Side-chain substitutions in a helical minibinder against an ABM domain-containing protein

The starting design is a 93-residue minibinder of three helices. It lays its second and third helices against the target, an ABM domain-containing protein, covering a largely helical surface and reaching a neighbouring set of strands. All structures and binding effects described here are computed predictions, not measurements, and may be mistaken.

Target sequence: MLFTQTPAPPYYAVIFTSKRTNVEQKQYDAAAQKMEELAKDLDGFLGIESVRDEHGVGITVSYWDSLEAIKEWKAHTAHQRVQKKGKKDWYESYTTRICKVEHAYTNKDSLLEQEADE

Starting binder sequence: SNDEKFIKLLKRIIKRLKKIRDDLKELLETDDEDNMNKFEAILDEALEVQKAWRKFLEKYDGDDKEIQELIKEVKDLMAENFSLMMEFFMANQ

Modelled complex:
Amino acid sequence: MLFTQTPAPPYYAVIFTSKRTNVEQKQYDAAAQKMEELAKDLDGFLGIESVRDEHGVGITVSYWDSLEAIKEWKAHTAHQRVQKKGKKDWYESYTTRICKVEHAYTNKDSLLEQEADE
Amino acid sequence: SNDEKFIKLLKRIIKRLKKIRDDLKELLETDDEDNMNKFEAILDEALEVQKAWRKFLEKYDGDDKEIQELIKEVKDLMAENFSLMMEFFMANQ
């Protein structure tokens, strides 16, 4: 598992905790990596990390440079509850939290964005 | 002119992004066993479009109004597509 690099705080994190009903993992990991690459060119998106255990319990954290960027993203998904006909709910339960990151530190320089050393 | 070349490239990118958007919307409307394979194919096309977008950004630094409007349209479509991708991915995680 590779942790994403983030700039120096402050920034924002959206934490999604869930329990899935289906535990097949390999395609979701590949898709997550592709989505992380796509997100690099979005204004305000800083990164994403995801993990899921063998029981379907998962945590996804996305990082954003502003609350406005989060609001714009959520506005595009505001109507996701419009149709349920024929659709399966992949989640047994889930919770979303929006947090401000005030401080970050690491034991590996590669996990923080490297500012010029000089 | 170089501007005409950039306009043509951006319009091609926009066309591809609109197809991606339509494919994502269709994916979200269906409940098919093969949807995850279809999702990955859509992601692969989006990555190819992103490569074209990055090449444009490396070469263009002007302020032509038509090109700037096309740039805004690309950015809006990319954001919309990512939101649709997240909607599908979160439903299937």

The binder's F39, L43, A46, L47, F82, M85, M86 and F89 form a hydrophobic face around the target's A31, M35 and L38. Beside it, the binder's E40 and D44 pair with target K34, while its Q50 and R54 engage target E37 and D41. Each mutant is compared with the baseline, the best design up to that point, and substitutions always refer to binder positions.

L28Q+A91I is predicted to leave the stability of the complex about the same. Position 28, in helix 1, only grazes the target, at K87 as leucine and at K84 as glutamine. In helix 3, A91 lies at the fringe of target W90 and Y91, whereas I91 makes a backbone hydrogen bond to target R20. Neither side chain finds close packing, which may explain the indifference.

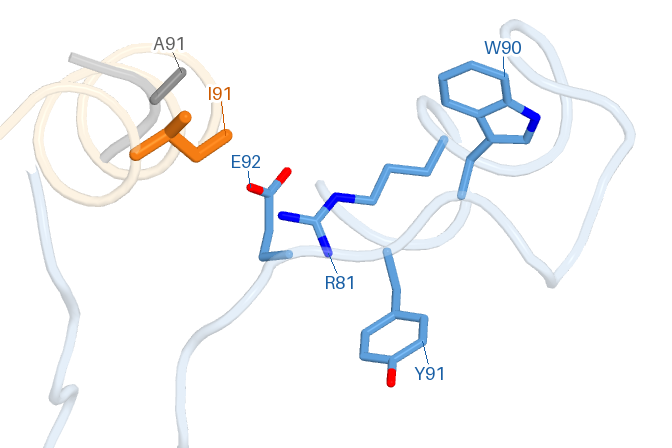
A91I beside target R81, W90, Y91 and E92, with the old side chain in gray, the new one in orange and target residues in blue. Dashes in these pictures mark polar contacts in a single prediction; only those that persist from model to model count as bonds in the text.

For R54Y+E87A, no appreciable change in stability is predicted. Tyrosine in helix 2 replaces the arginine's salt bridges to target E37 and D41 with a hydrogen bond to D41, and alanine in helix 3 rests on target H76 instead of Q80. Both original charges appear dispensable, perhaps because exposed charged groups are already well satisfied by water.

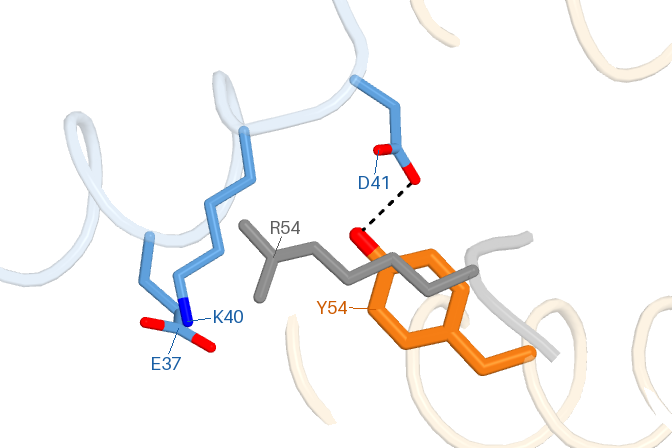
R54Y with target E37, K40 and D41.

M78G is also neutral in the prediction. The helix 3 methionine lies against target D41, and glycine retains only a faint contact with target L42. A nonpolar side chain against an acidic residue probably contributes little, so even its complete removal is tolerated.

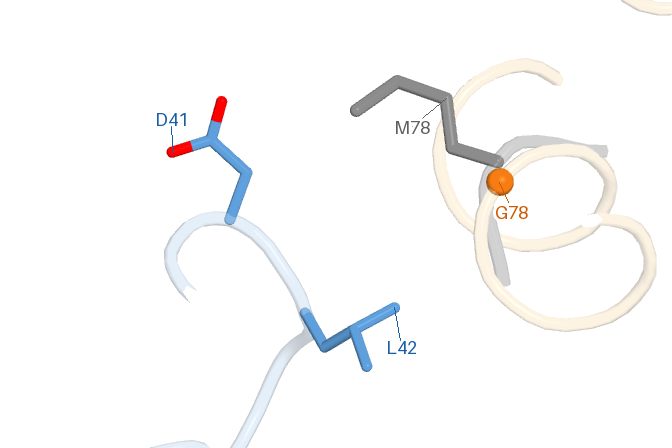
M78G with target D41 and L42.

L43A+M78F is predicted neither to stabilize nor to destabilize the complex. L43, in helix 2, packs against target A31, K34 and M35, of which alanine keeps only K34. F78 hardly reaches target L42, so there is no obvious compensation, and the contacts do not explain why the lost packing costs so little.

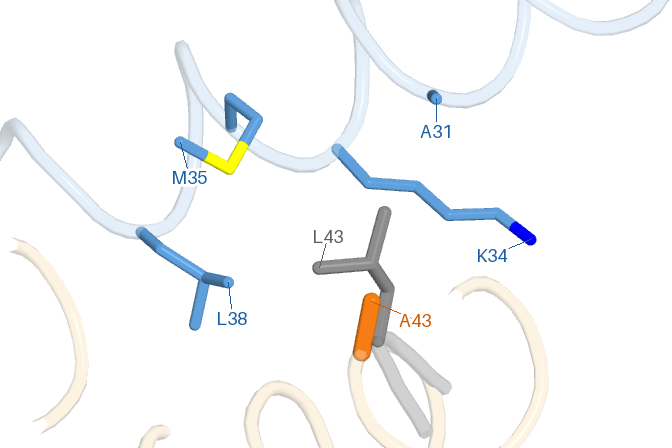
L43A with target A31, K34, M35 and L38.

With A79E+E87Q, both in helix 3, predicted stability again holds level. Position 79 stays at the margin, near target L42, as either residue. Q87 keeps the glutamate's packing on target Q80 and adds a hydrogen bond to target H76, but this probably exposed bond brings the pair no net advantage.

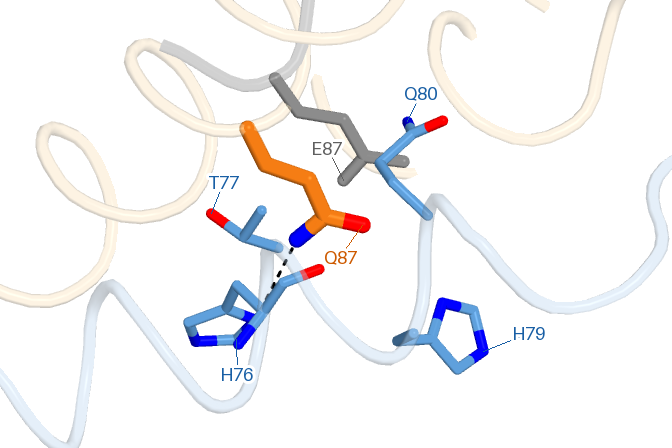
E87Q with target H76, T77, H79 and Q80.

D31L+N37R has no clear predicted effect. Position 31, in the loop after helix 1, moves from target K88 to K85. In helix 2, the hydrogen bond from N37 to target Q27 disappears, and the arginine finds no lasting partner. These peripheral contacts seem to carry little weight.

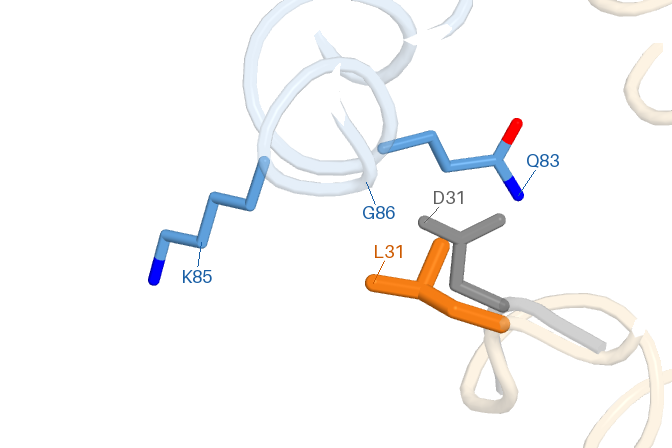
D31L with target Q83, K85 and G86, the old binder superimposed on the new pose.

E29D leaves predicted stability essentially unchanged. The glutamate in helix 1 merely brushes target Q83 and K87, and aspartate brushes only Q83. Shortening the side chain preserves its charge and has little contact to disturb. The starting design remains the baseline.

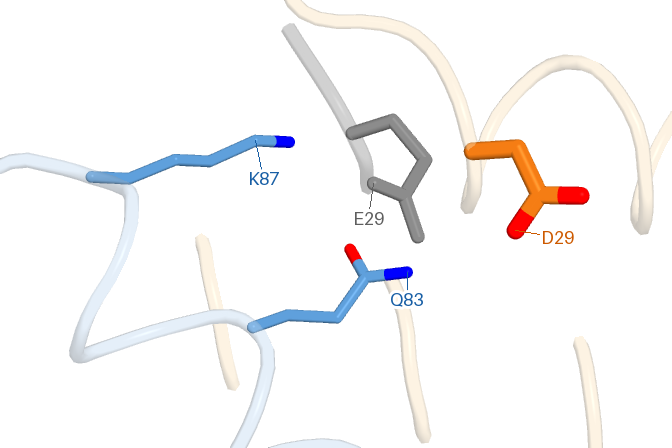
E29D with target Q83 and K87.

M86L is predicted to stabilize the complex and becomes the new baseline. In helix 3, methionine packs against target M35 and I48, whereas leucine keeps M35 and reaches the tryptophans W64 and W73. The binder's S83 also settles against target W73, with a backbone hydrogen bond, although binder K75 loses its salt bridge to target D43. The branched, less flexible leucine plausibly fits this aromatic recess better and gives up less freedom on burial.

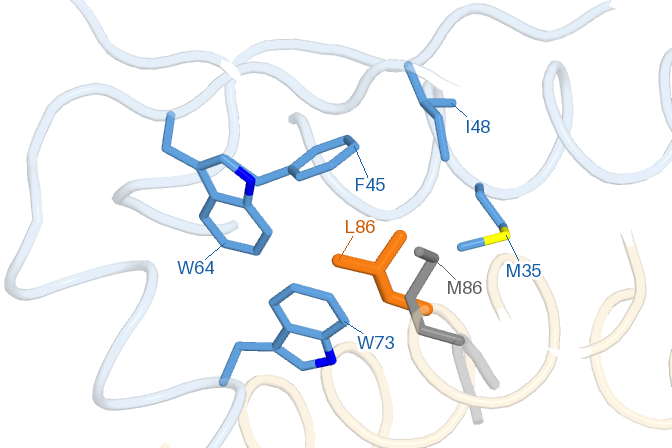
M86L with target M35, F45, I48, W64 and W73.

Against this baseline, Q50K+R54H in helix 2 is predicted to make little difference. Q50 hydrogen bonds to target D41 and to the backbone of E37 and L38. Lysine keeps the bond to E37 and forms a salt bridge with D41, while H54 exchanges the arginine's salt bridges for a hydrogen bond to D41. The positive charge in effect moves one helical turn, so the acidic patch probably remains comparably served.

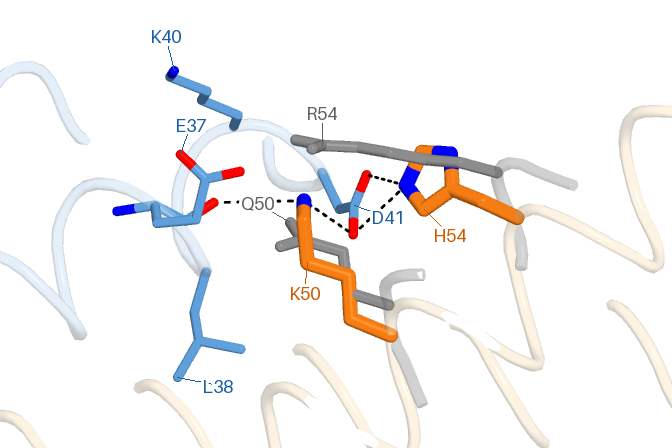
Q50K+R54H with target E37, L38, K40 and D41.

E29G+F89Y likewise gives no distinct shift in predicted stability. Glycine loses the backbone hydrogen bond that E29 makes to target K87 in this baseline. Tyrosine in helix 3 keeps the phenylalanine's packing on target Y28, A32, M35 and I48 but loses A31. The ring thus occupies much the same site, though the paired result cannot separate the two effects.

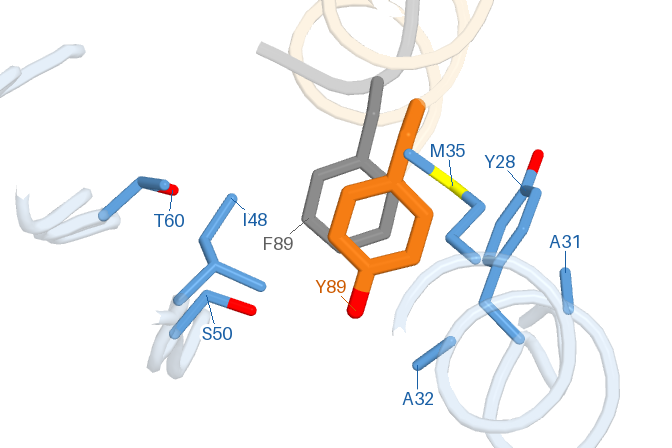
F89Y with target Y28, A31, A32, M35, I48, S50 and T60.

The prediction for M36F+M90L is a stabilized complex, and both substitutions join M86L in the baseline. In helix 2, F36 extends the methionine's contacts with target Q27 and Y28 to V23 and A31. In helix 3, L90 keeps the packing on target F16, T60 and W73 but drops a backbone hydrogen bond to Y91. The binder's F89 and Q93 gain hydrogen bonds with target Y28 and F16, respectively. Broader aromatic coverage and a more compact side chain against the strands could each help, and neither can be credited alone.

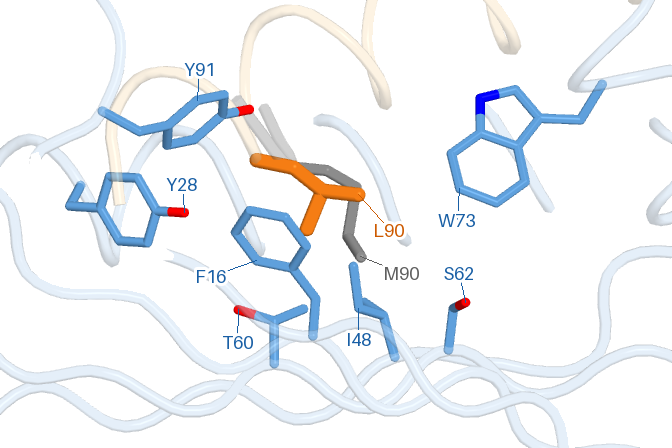
M90L with target F16, Y28, I48, T60, S62, W73 and Y91.

E29I is predicted to stabilize the complex further and is carried forward. Where glutamate only skims target H79, Q80 and Q83, isoleucine packs against Q80 and Q83 and makes a backbone hydrogen bond to K87. The binder's K25 also comes to rest on target Q80. Since aspartate brought no gain here, nor glycine in its pair, the benefit probably comes from nonpolar bulk lying against the methylene groups of the glutamines, rather than simply from removing a charge.

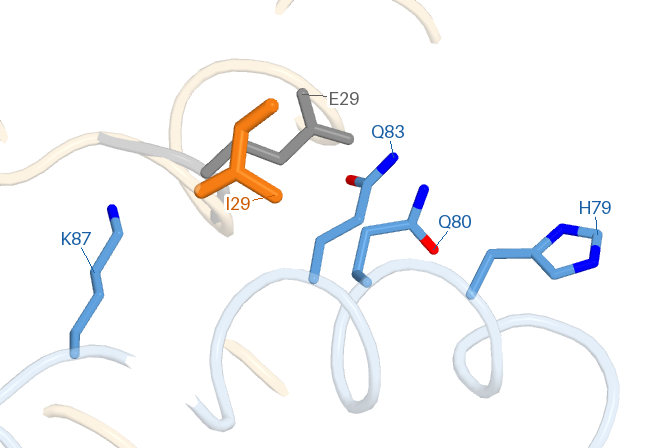
E29I with target H79, Q80, Q83 and K87.

Q50Y+M78K is predicted to destabilize the complex and is not retained. Tyrosine loses the glutamine's hydrogen bonds to target E37, L38 and D41 and is left in only glancing contact. K78 trades the methionine's packing on target L42 for a salt bridge with D41. Position 78 tolerated glycine and phenylalanine, and lysine at 50 kept polar contacts, so the lost hydrogen bonds are the likelier cause, although the pair does not prove it.

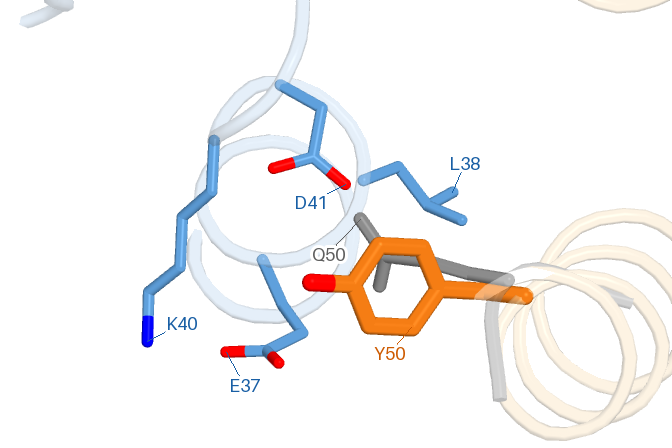
Q50Y with target E37, L38, K40 and D41.

Predicted stability is about the same after E80H. Both residues at this helix 3 position lie against target H76, and histidine adds a hydrogen bond to its backbone. At the rim of the interface, that bond may do little more than replace one to water.

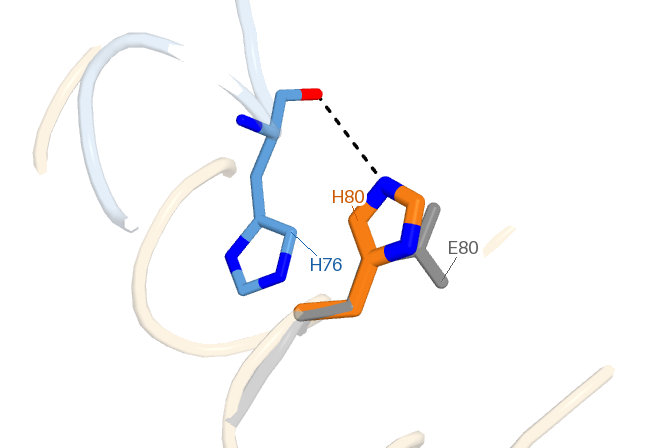
E80H with target H76.

F89Y, on its own and in the present baseline, is predicted to destabilize the complex. Tyrosine preserves the backbone hydrogen bond to target Y28 and the packing on Y28, A31, A32, M35 and I48, but loses contact with S50. Its hydroxyl gains no hydrogen bond to the target and may be costly to bury. The earlier neutral result came with E29G and before the changes at 36 and 90, so the penalty seems to depend on context, possibly on a more closely packed site. F89 stays.

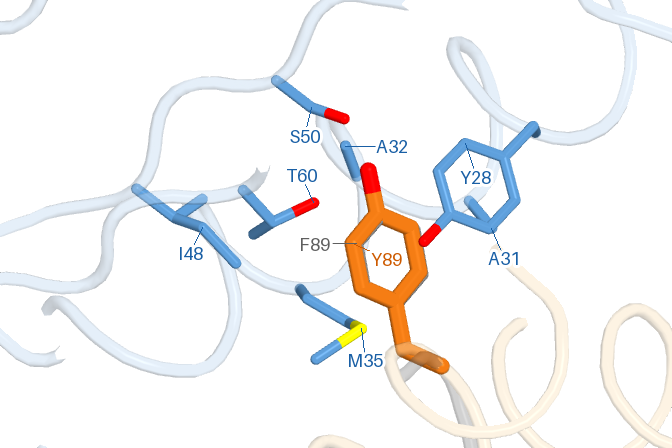
F89Y with target Y28, A31, A32, M35, I48, S50 and T60.

S83N has a negligible predicted effect on the complex. Asparagine in helix 3 reproduces the serine's packing and hydrogen bonds with target W73 and H76, while the binder's E87 loses its packing on target R81. Either small polar residue appears adequate here.

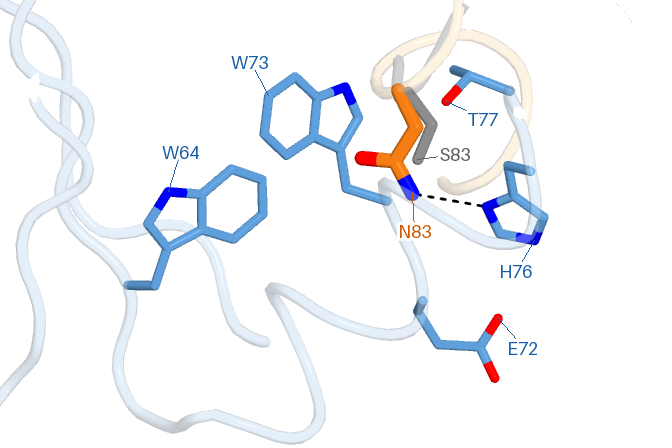
S83N with target W64, E72, W73, H76 and T77.

A destabilized complex is predicted for L28K, which is set aside. L28 now packs on target Q80, whereas lysine scarcely reaches Q83. The binder's K25 and I29 lose their contacts with target Q80 and Q83, respectively, and new contacts elsewhere apparently do not compensate. Glutamine was tolerated, alongside A91I, when position 28 hardly met the target, which suggests that leucine matters once helix 1 is engaged. A positive charge near this lysine-rich stretch of the target may also be unfavorable.

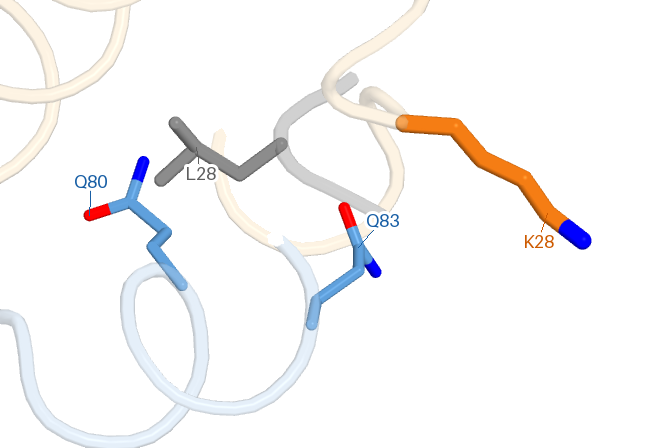
L28K with target Q80 and Q83.

L90F is predicted to destabilize the complex severely, and leucine is kept. Phenylalanine retains target F16, T60 and W73, adds S62 and makes a backbone hydrogen bond to Y91. However, the binder's F89 loses target S50, and its Q93 loses packing on target R52 and a backbone hydrogen bond with T21. A site that accepts methionine and leucine is probably too tight for a rigid ring, which would displace the binder's C-terminal end despite the added contacts.

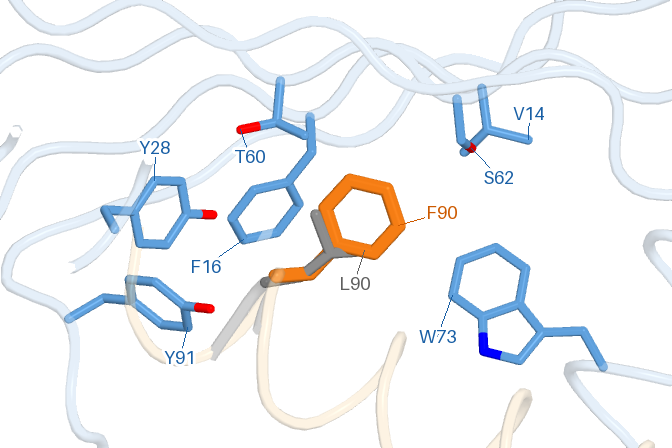
L90F with target V14, F16, Y28, T60, S62, W73 and Y91.

The best design overall carries E29I+M36F+M86L+M90L. It is predicted to form a far more stable complex than the starting design, and its interface is modelled with confidence.

Final binder sequence: SNDEKFIKLLKRIIKRLKKIRDDLKELLITDDEDNFNKFEAILDEALEVQKAWRKFLEKYDGDDKEIQELIKEVKDLMAENFSLMLEFFLANQ

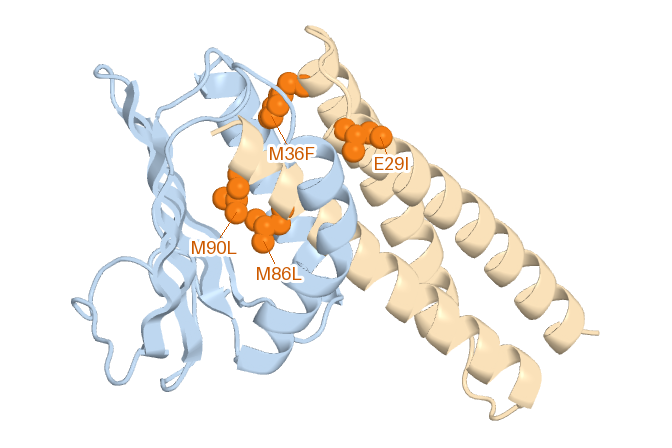
The whole final complex, with the target in pale blue, the binder in pale orange and the side chains that differ from the start as orange spheres.

For this target, the predictions favor a hydrophobic face with carefully sized side chains. At its center, they favor leucine at binder position 86 against target M35, W64 and W73, and phenylalanine at 89 against target Y28, A31, A32 and I48. Leucine at 90, against target F16, T60 and W73, is favored together with phenylalanine at 36, over target V23, Q27 and Y28. Isoleucine at 29 and leucine at 28 extend the packing to the target's Q80 and Q83. The binder's F39, L47, F82 and Q93 hold their places at the interface, but their importance is untested.

At the polar edge, the predictions favor a flexible hydrogen-bond donor at binder position 50, glutamine or possibly lysine, facing target E37 and D41. Binder positions 54, 80, 83 and 87 tolerate alternatives, and extra hydrogen bonds at the rim bring no evident gain. The choices to avoid are above all a phenylalanine at 90, then tyrosine at 89 or lysine at 28 in the improved interface, and tyrosine at 50 combined with lysine at 78.